Guess the Swap: A Small Binder on Methionine Synthase

Target, methionine synthase from Eubacteriales (possibly one domain of it): MQCFVADTVQVAARAMKMGAETLKPYLTGAGIESKGTVVIGTVAGDLHDIGKNLVRMMMESKGFEVIDLGVDVPEQKFLDVARENNAKLVCCSALLTTTMEAMARTVELIKNSDIADKVKIMVGGAPVTQRFSDSIGADCYTVDAVSAAEAAVKLVS

Binder, the starting design: GREEKIERVLEFFRNLYYKHAGGKISEEAEIDLEYWLKHLRSILEYLDDEKLDKVYEWAIENQ

Computed backbone of the complex, before any changes:
């Protein structure tokens, strides 16, 4: 793999993600029944791509089809993609205290939308707490990849 | 035991991160790294002993 002249932190993050691929063979179970589509992303103004690859890996291991929107995702995009794909779950994360308000706006937009009764909303991220999650009306708060995947199964079953 | 193997795998990835980042990282990058490692710890704890051993051996071989 050729490395462009890039931020050393980005190169480091890529190396970790590539190394973590060694986990995939140990997570896939035989006969996993499809559980539907999950949309994941990091909220607007937040450029952190941290943990999403591990959350996705665990979600896929449980039978979910995961659409990863990336970072700096506008509130409307979470909604539009979820609607277009009949998503059962939207997972949004914020890794900065200053972007938690974007998370709140994302949750509010979806909860006031035409798909509000068809989709569940999960939130997470280093500054996010159970109290904050409750205050913005999210359906679930989780703190790590395994908890997120297990909660997702419960929310859509 | 399991806990020691989990800690060694986490240390491997932490060292990999610092190696590629040039040894010293910003406070923001440290927060990101620790959050990523929190996700990884959950997965390592999820694995049974046989699978954890294989991941551990891989980490040792690639140090």

Methionine synthase makes the amino acid methionine from homocysteine. The binder is a minibinder of three helices, and its first two supply most of the contact. On the target, the site is largely greasy: Met16, Ala20, Leu23 and Leu27 lie on one helix, and Ile50, Leu54 and Met58 on another. Around them are more polar features, including His48, Asp144 and exposed backbone at Gly125, Ala145 and Val146.

In the starting design, binder Phe13, Leu16, Tyr17 and His20 line the first helix's side of the interface. Asp32, Tyr35, Trp36, His39, Ser42, Ile43 and Tyr46 do the same on the second. Binder Trp58, on the third helix, reaches target Gly19 and Thr22.

Everything below is computed: a prediction model supplies both the structures and the rankings, and no laboratory assay stands behind either. Each round makes one or more swaps in the running best, the top-ranked design so far. Try to guess each answer before reading it.

Round 1. Residue 39 sits midway along the binder's second helix. The swap is histidine 39 to asparagine. Does the design rank better or worse?

Result: It ranks better, and asparagine 39 is carried forward. Histidine touches target Gly51, Leu54, Asp144 and Ala145, and its side chain hydrogen-bonds to the backbone of Ala145. Asparagine gives up Gly51 but keeps the rest, hydrogen bond included. Elsewhere, binder Glu28 gains contact with target Leu96. A smaller polar side chain seems to be enough here, though these changes don't fully account for the gain.

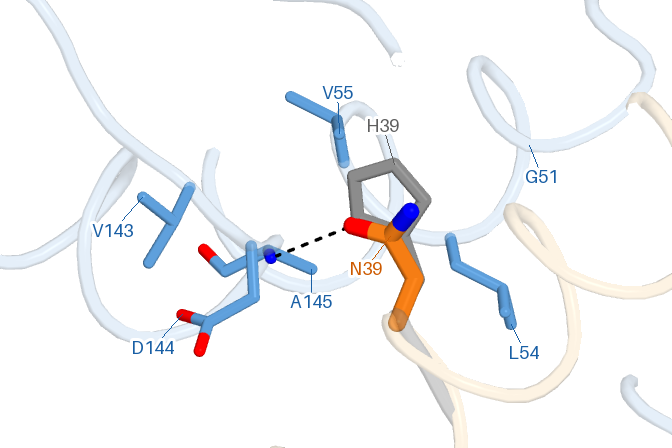
Histidine 39 to asparagine, with the old side chain in gray, the new one in orange and target residues, including Leu54, Asp144 and Ala145, in blue. Each close-up shows one of several predicted models, with close polar atoms joined by dashes; the text counts only contacts that most of the models share.

Round 2. Near the start of the second helix, the swap is aspartate 32 to glutamate. Which way does the ranking move?

Result: Neither way; the two designs rank about the same, and aspartate stays. Both side chains lie against target His48 and Ile50. Glutamate adds a hydrogen bond from its side chain to the backbone of Asp49, yet the ranking doesn't rise. Since both residues are acidic, the likely reading is that the swap preserves the chemistry that counts.

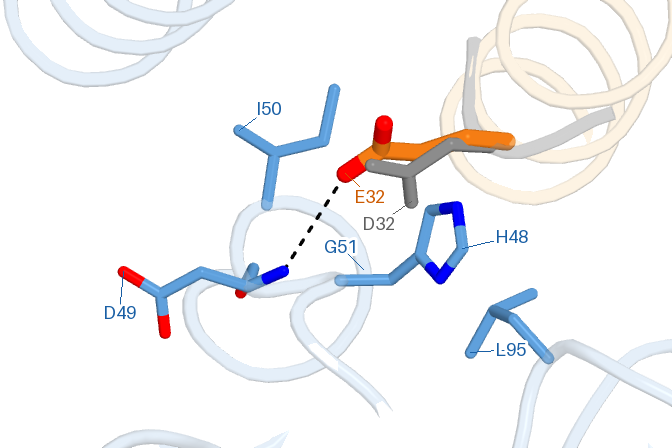
Aspartate 32 to glutamate, shown with target His48, Asp49 and Ile50.

Round 3. On the first helix, the swap is glutamate 11 to arginine, which reverses the charge. Better, worse or level?

Result: Level, so the running best is unchanged. Neither glutamate nor arginine makes a steady contact with the target. The charge probably matters little because this position faces away from the interface.

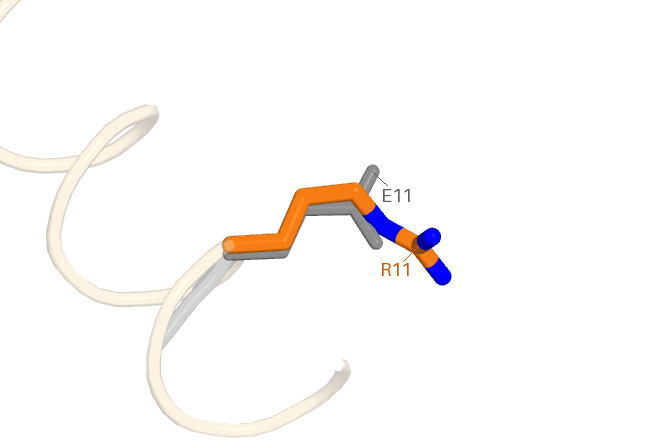
Glutamate 11 to arginine, with no target residue close enough to be drawn.

Round 4. Three swaps arrive together on the second helix: tryptophan 36 to phenylalanine, lysine 38 to isoleucine, and asparagine 39 to alanine. How does the combination rank?

Result: The trio ranks better and becomes the running best. Tryptophan 36 rests on target Met16, Ala20, Ile50 and Leu54 and hydrogen-bonds to Asn53. Phenylalanine drops Ala20 and that bond, keeps the others and adds Gly51. Lysine 38 lies against Val143, while isoleucine only grazes Val143 and Asp144. Alanine 39 keeps Leu54 but loses Asp144, Ala145 and the hydrogen bond to the Ala145 backbone. Binder Ser42 now makes a hydrogen bond to that same backbone, and Tyr35 trades Ala126 for Gly51. With three swaps made at once, the gain can't be assigned to any one of them.

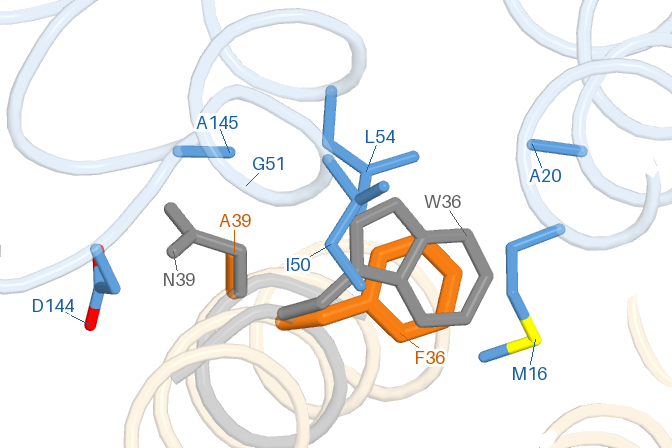
Tryptophan 36 to phenylalanine and asparagine 39 to alanine, shown with target Met16, Ile50, Leu54, Asp144 and Ala145.

Round 5. Back at position 36, the swap is phenylalanine 36 to tyrosine, which adds a single hydroxyl group. What happens?

Result: The design ranks far worse, and phenylalanine stays. Phenylalanine sits against target Met16, Ile50, Gly51 and Leu54. With tyrosine, the model no longer settles on a reliable way to dock the binder, so there are no new contacts to compare. The polar hydroxyl may be unwelcome among these mostly greasy neighbors. Size alone is a poor explanation, since the larger tryptophan was accepted here in earlier designs.

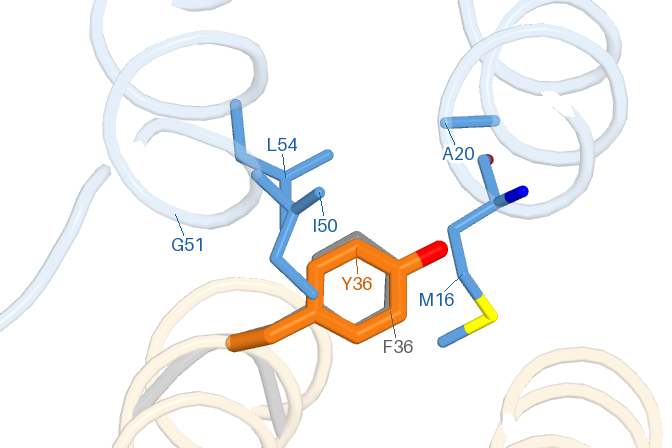
Phenylalanine 36 to tyrosine, laid onto the earlier design's pose, with target Met16, Ile50, Gly51 and Leu54.

Round 6. Another three swaps come together: leucine 40 to tyrosine and isoleucine 43 to alanine on the second helix, and leucine 47 to valine in the loop that follows. Better or worse?

Result: Far worse, and all three are dropped. Before the swaps, leucine 40 touches target Leu23, leucine 47 touches Tyr26, and isoleucine 43 reaches Leu23, Leu27, Leu54, Met58 and Ala145. Afterwards the predicted docking is no longer trustworthy. The round can't say which swap does the damage, or whether it takes all three.

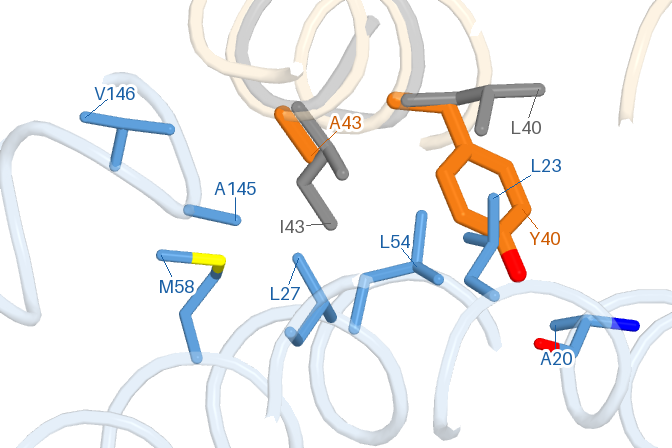
Leucine 40 to tyrosine and isoleucine 43 to alanine, laid onto the earlier design's pose, with target Leu23, Leu27, Leu54 and Met58.

Round 7. Now position 43 is changed alone: isoleucine 43 to valine, a side chain one carbon shorter. Where does it rank?

Result: It ranks worse, so isoleucine remains. Valine holds on to target Leu27 and Met58 but loses Leu23, Leu54 and Ala145. Binder Tyr35 picks up Ala126, which doesn't make up the difference. The likely cause is simple: valine is greasy too, but too small to fill the same space.

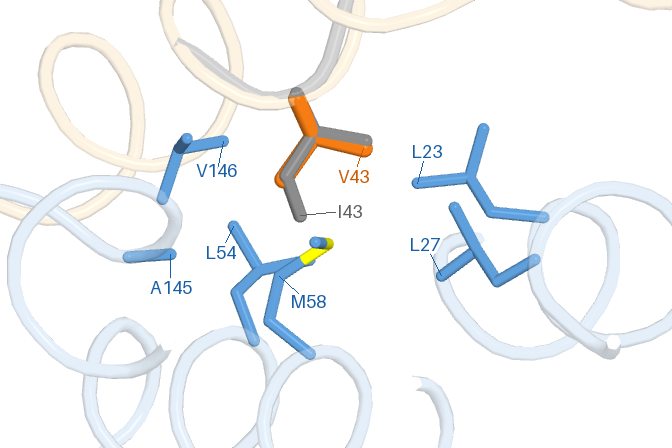
Isoleucine 43 to valine, shown with target Leu23, Leu27, Leu54, Met58 and Ala145.

Round 8. At the same position, the swap is isoleucine 43 to asparagine. How does this one fare against the running best?

Result: Asparagine ranks far worse and is not kept. Isoleucine's greasy contacts, from target Leu23 across to Ala145, have no dependable replacement, because the model finds no docking it can trust. A polar side chain probably suits this nonpolar pocket badly.

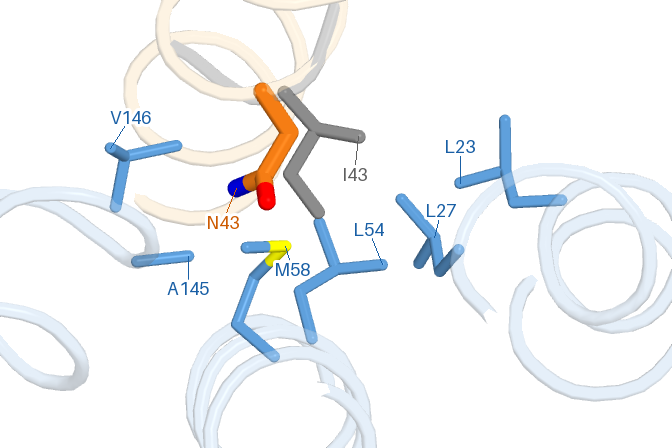
Isoleucine 43 to asparagine, laid onto the earlier design's pose, with target Leu23, Leu27, Leu54, Met58 and Ala145.

Round 9. On the first helix, the swap is leucine 16 to isoleucine, which has the same atoms in a different branching. Does that matter to the ranking?

Result: It does, and the design ranks worse; leucine stays. Leucine touches target Ala15 and Met16, whereas isoleucine keeps only Met16. Size and polarity are essentially unchanged, so the side chain's shape is the likeliest reason.

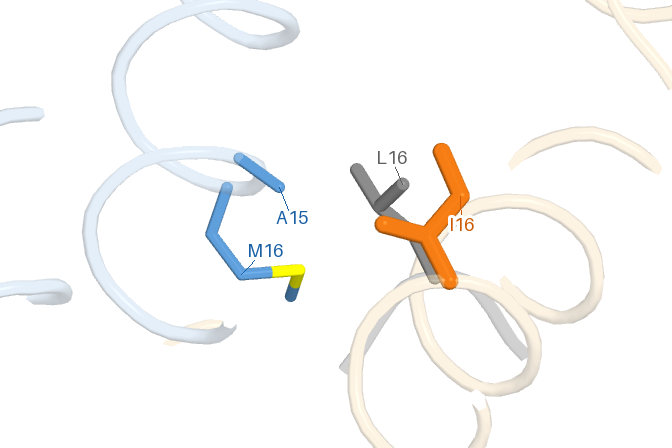
Leucine 16 to isoleucine, shown with target Ala15 and Met16.

Round 10. One residue along, the swap is tyrosine 17 to histidine. Up or down?

Result: Down, and by a large margin: the design ranks far worse, and tyrosine is retained. Tyrosine lies against target Ala12, Met16 and Ile50, but histidine keeps only Met16. Histidine's smaller, more polar ring probably covers this greasy surface less well.

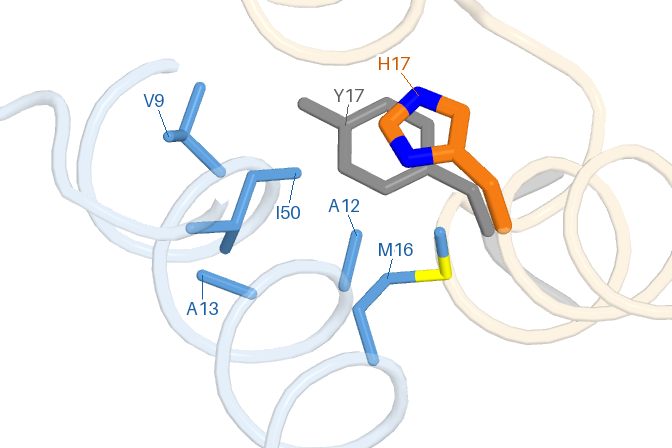
Tyrosine 17 to histidine, shown with target Ala12, Met16 and Ile50.

Round 11. The running best carries alanine at position 39. The swap is alanine 39 to asparagine, with phenylalanine 36 and isoleucine 38 left in place. Does it rank better or worse?

Result: This version ranks better and becomes the running best. Alanine touches only target Leu54. Asparagine restores contact with Asp144 and Ala145, along with the side-chain hydrogen bond to the Ala145 backbone. Binder Ser42 gives up its own bond to that backbone. A polar side chain that can hydrogen-bond likely suits this edge better than a small greasy one. It also suggests that round 4's gain didn't depend on alanine.

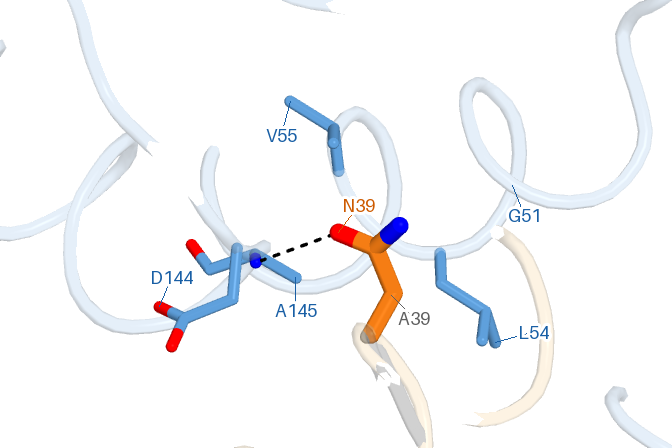
Alanine 39 to asparagine, shown with target Leu54, Asp144 and Ala145.

Round 12. On the first helix, the swap is phenylalanine 13 to glutamine. What is your guess?

Result: The design ranks far worse, and phenylalanine is kept. Phenylalanine covers target Met16, Gly19 and Ala20. Glutamine loses all of these, and its side chain hydrogen-bonds to the backbone of Ala15 instead. Nearby, binder Leu16 loses Met16, while Tyr17 and Asp32 both lose Ile50. One polar bond seems a poor trade for a greasy aromatic ring.

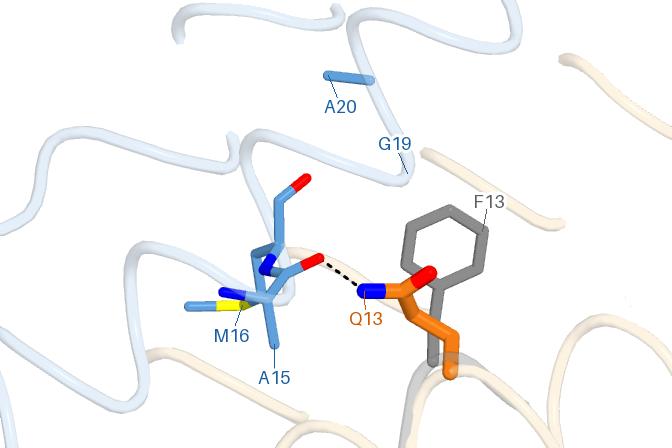
Phenylalanine 13 to glutamine, shown with target Ala15, Met16, Gly19 and Ala20.

Round 13. Tyrosine 17 to histidine returns, this time in a running best that has asparagine at position 39. Is the answer the same?

Result: It again ranks worse, though the drop is not as large as before, and tyrosine stays. Histidine once more loses target Ala12 and Ile50 and keeps Met16. This time binder Glu28 gains contact with His48, but whether that softens the fall is unclear. Tyrosine's larger ring still looks the better cover.

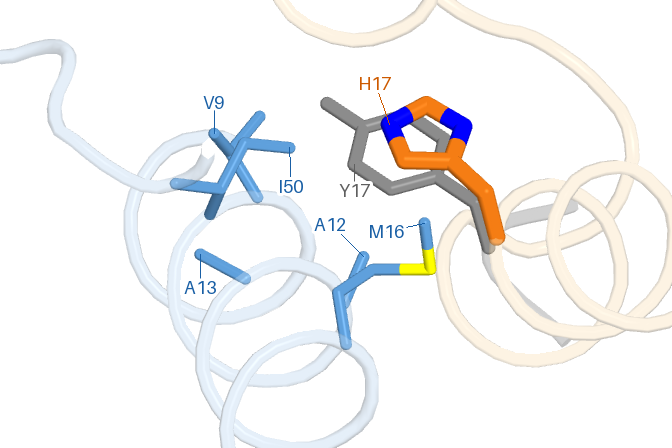
Tyrosine 17 to histidine in the newer background, shown with target Ala12, Met16 and Ile50.

Round 14. Early in the second helix, the swap is leucine 33 to tyrosine. How does it rank?

Result: Far worse, so leucine stays. Leucine has only light contact with target Met16 and Ile50, and tyrosine has only light contact with Ile50. The neighbors shift as well: binder Leu16 loses Met16, and Tyr17 loses Ile50. Tyrosine's extra bulk may disturb them, but the lost contacts look modest beside so large a drop.

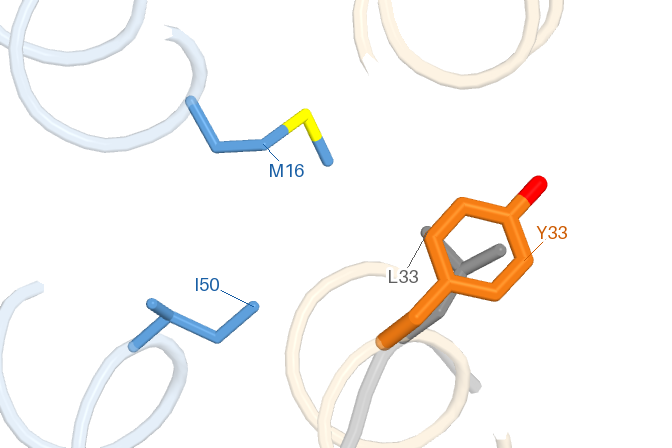
Leucine 33 to tyrosine, shown with target Met16 and Ile50.

Round 15. Further along the second helix, the swap is serine 42 to tyrosine. Better or worse?

Result: The ranking falls far, and serine is kept. Serine touches target Asp144 and Val146, and its side chain hydrogen-bonds to the Val146 backbone. Tyrosine keeps only Asp144. Binder Tyr35 also loses its hydrogen bond to the Gly125 backbone, and Ile43 loses Leu23. Tyrosine is probably too bulky for a place that serine fits.

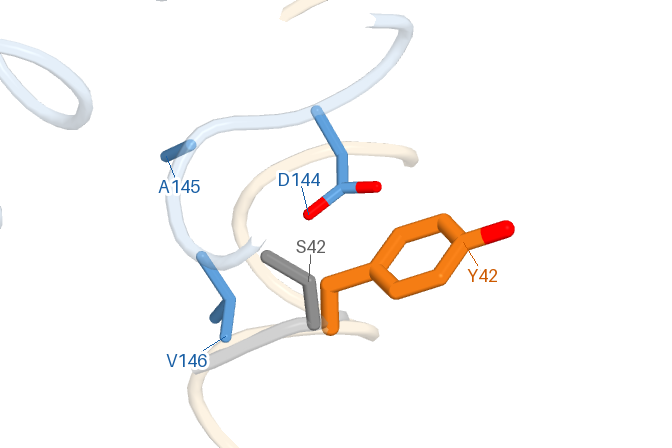
Serine 42 to tyrosine, shown with target Asp144, Ala145 and Val146.

Round 16. The same position takes a flexible, positively charged side chain: serine 42 to lysine. Does the ranking rise or fall?

Result: It falls; lysine ranks worse, and serine stays. Lysine keeps target Asp144 but loses Val146 and the hydrogen bond to its backbone, while binder Ile43 again loses Leu23. Even with its charge opposite to that of Asp144, lysine doesn't come out ahead. Like tyrosine, it is much larger than serine, which may be the trouble.

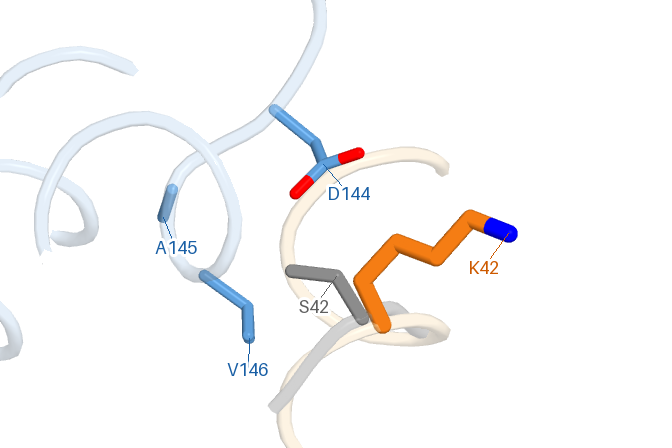
Serine 42 to lysine, shown with target Asp144, Ala145 and Val146.

Round 17. Position 38 lies at the edge of the interface. The swap is isoleucine 38 to phenylalanine. Which ranks higher?

Result: Isoleucine does; phenylalanine ranks worse and is dropped. Yet phenylalanine presses more firmly on target Val143 and Asp144. Binder Ser42 gains a hydrogen bond to Asp144, and the backbone of Glu28 gains one to His48, while Glu28 loses contact with Leu96. On balance the contacts look richer, so they leave the lower ranking unexplained.

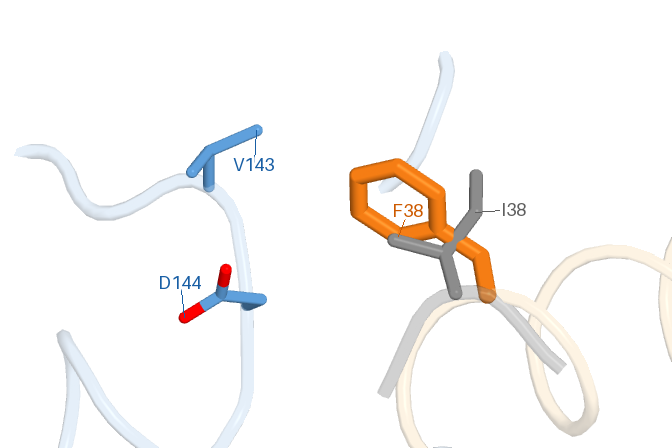
Isoleucine 38 to phenylalanine, shown with target Val143 and Asp144.

Round 18. Near the end of the second helix, the swap is tyrosine 46 to asparagine. Where does the design land?

Result: It lands far below the running best, ranking far worse, and tyrosine stays. Tyrosine touches target Leu27, Met58 and Val146 and hydrogen-bonds to Lys62. Asparagine keeps only Val146, and binder Ile43 loses Leu23. Asparagine is smaller and lacks the aromatic ring, so it probably can't cover the same greasy surface.

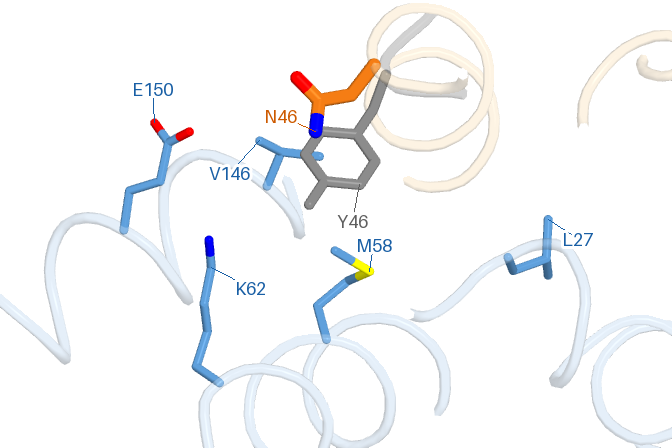
Tyrosine 46 to asparagine, shown with target Leu27, Met58, Lys62 and Val146.

The running best after round 11 is therefore the overall best. It differs from the start by phenylalanine 36, isoleucine 38 and asparagine 39, and it ranks far better than the starting design.

Final design: GREEKIERVLEFFRNLYYKHAGGKISEEAEIDLEYFLINLRSILEYLDDEKLDKVYEWAIENQ

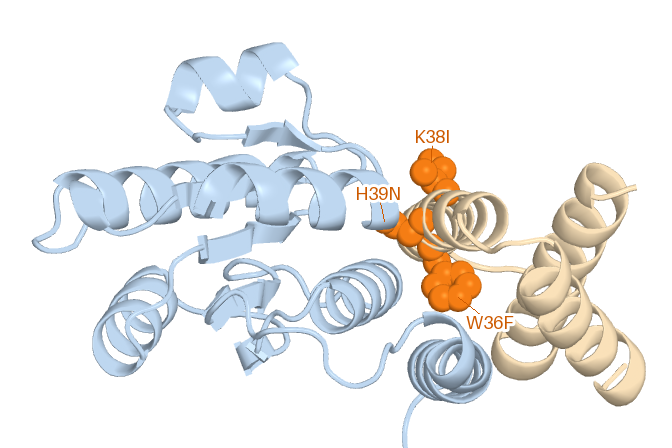
The whole final complex, with the target in pale blue, the binder in pale orange and the side chains that differ from the start as orange spheres.

What does this target want from a binder? The predictions favor a greasy core with a few well-placed polar contacts at its edge. On the first helix, they favor phenylalanine at 13, leucine at 16 and tyrosine at 17, set against the target surface around Met16. On the second, isoleucine at 43 needs both its greasiness and its full size, since valine ranks worse and asparagine far worse. Tyrosine at 46 and leucine at 33 also hold their places, though the reason at 33 is less clear.

Position 36 calls for a large aromatic side chain without tyrosine's hydroxyl. Phenylalanine is in the best design, but its advantage over tryptophan was never tested alone. The same doubt covers isoleucine over lysine at 38, where phenylalanine ranks worse.

At the polar edge, the predictions favor asparagine at 39, which ranks above both histidine and alanine, and small serine at 42. Aspartate and glutamate are equally acceptable at 32, and position 11 appears free to vary. Positions 40 and 47 remain open questions, because they changed only in company.

The things to avoid are polar replacements in the greasy core, undersized side chains at 43 and bulky ones at 42. Extra contacts alone are no guarantee either: glutamate 32 and phenylalanine 38 both gained some without ranking better.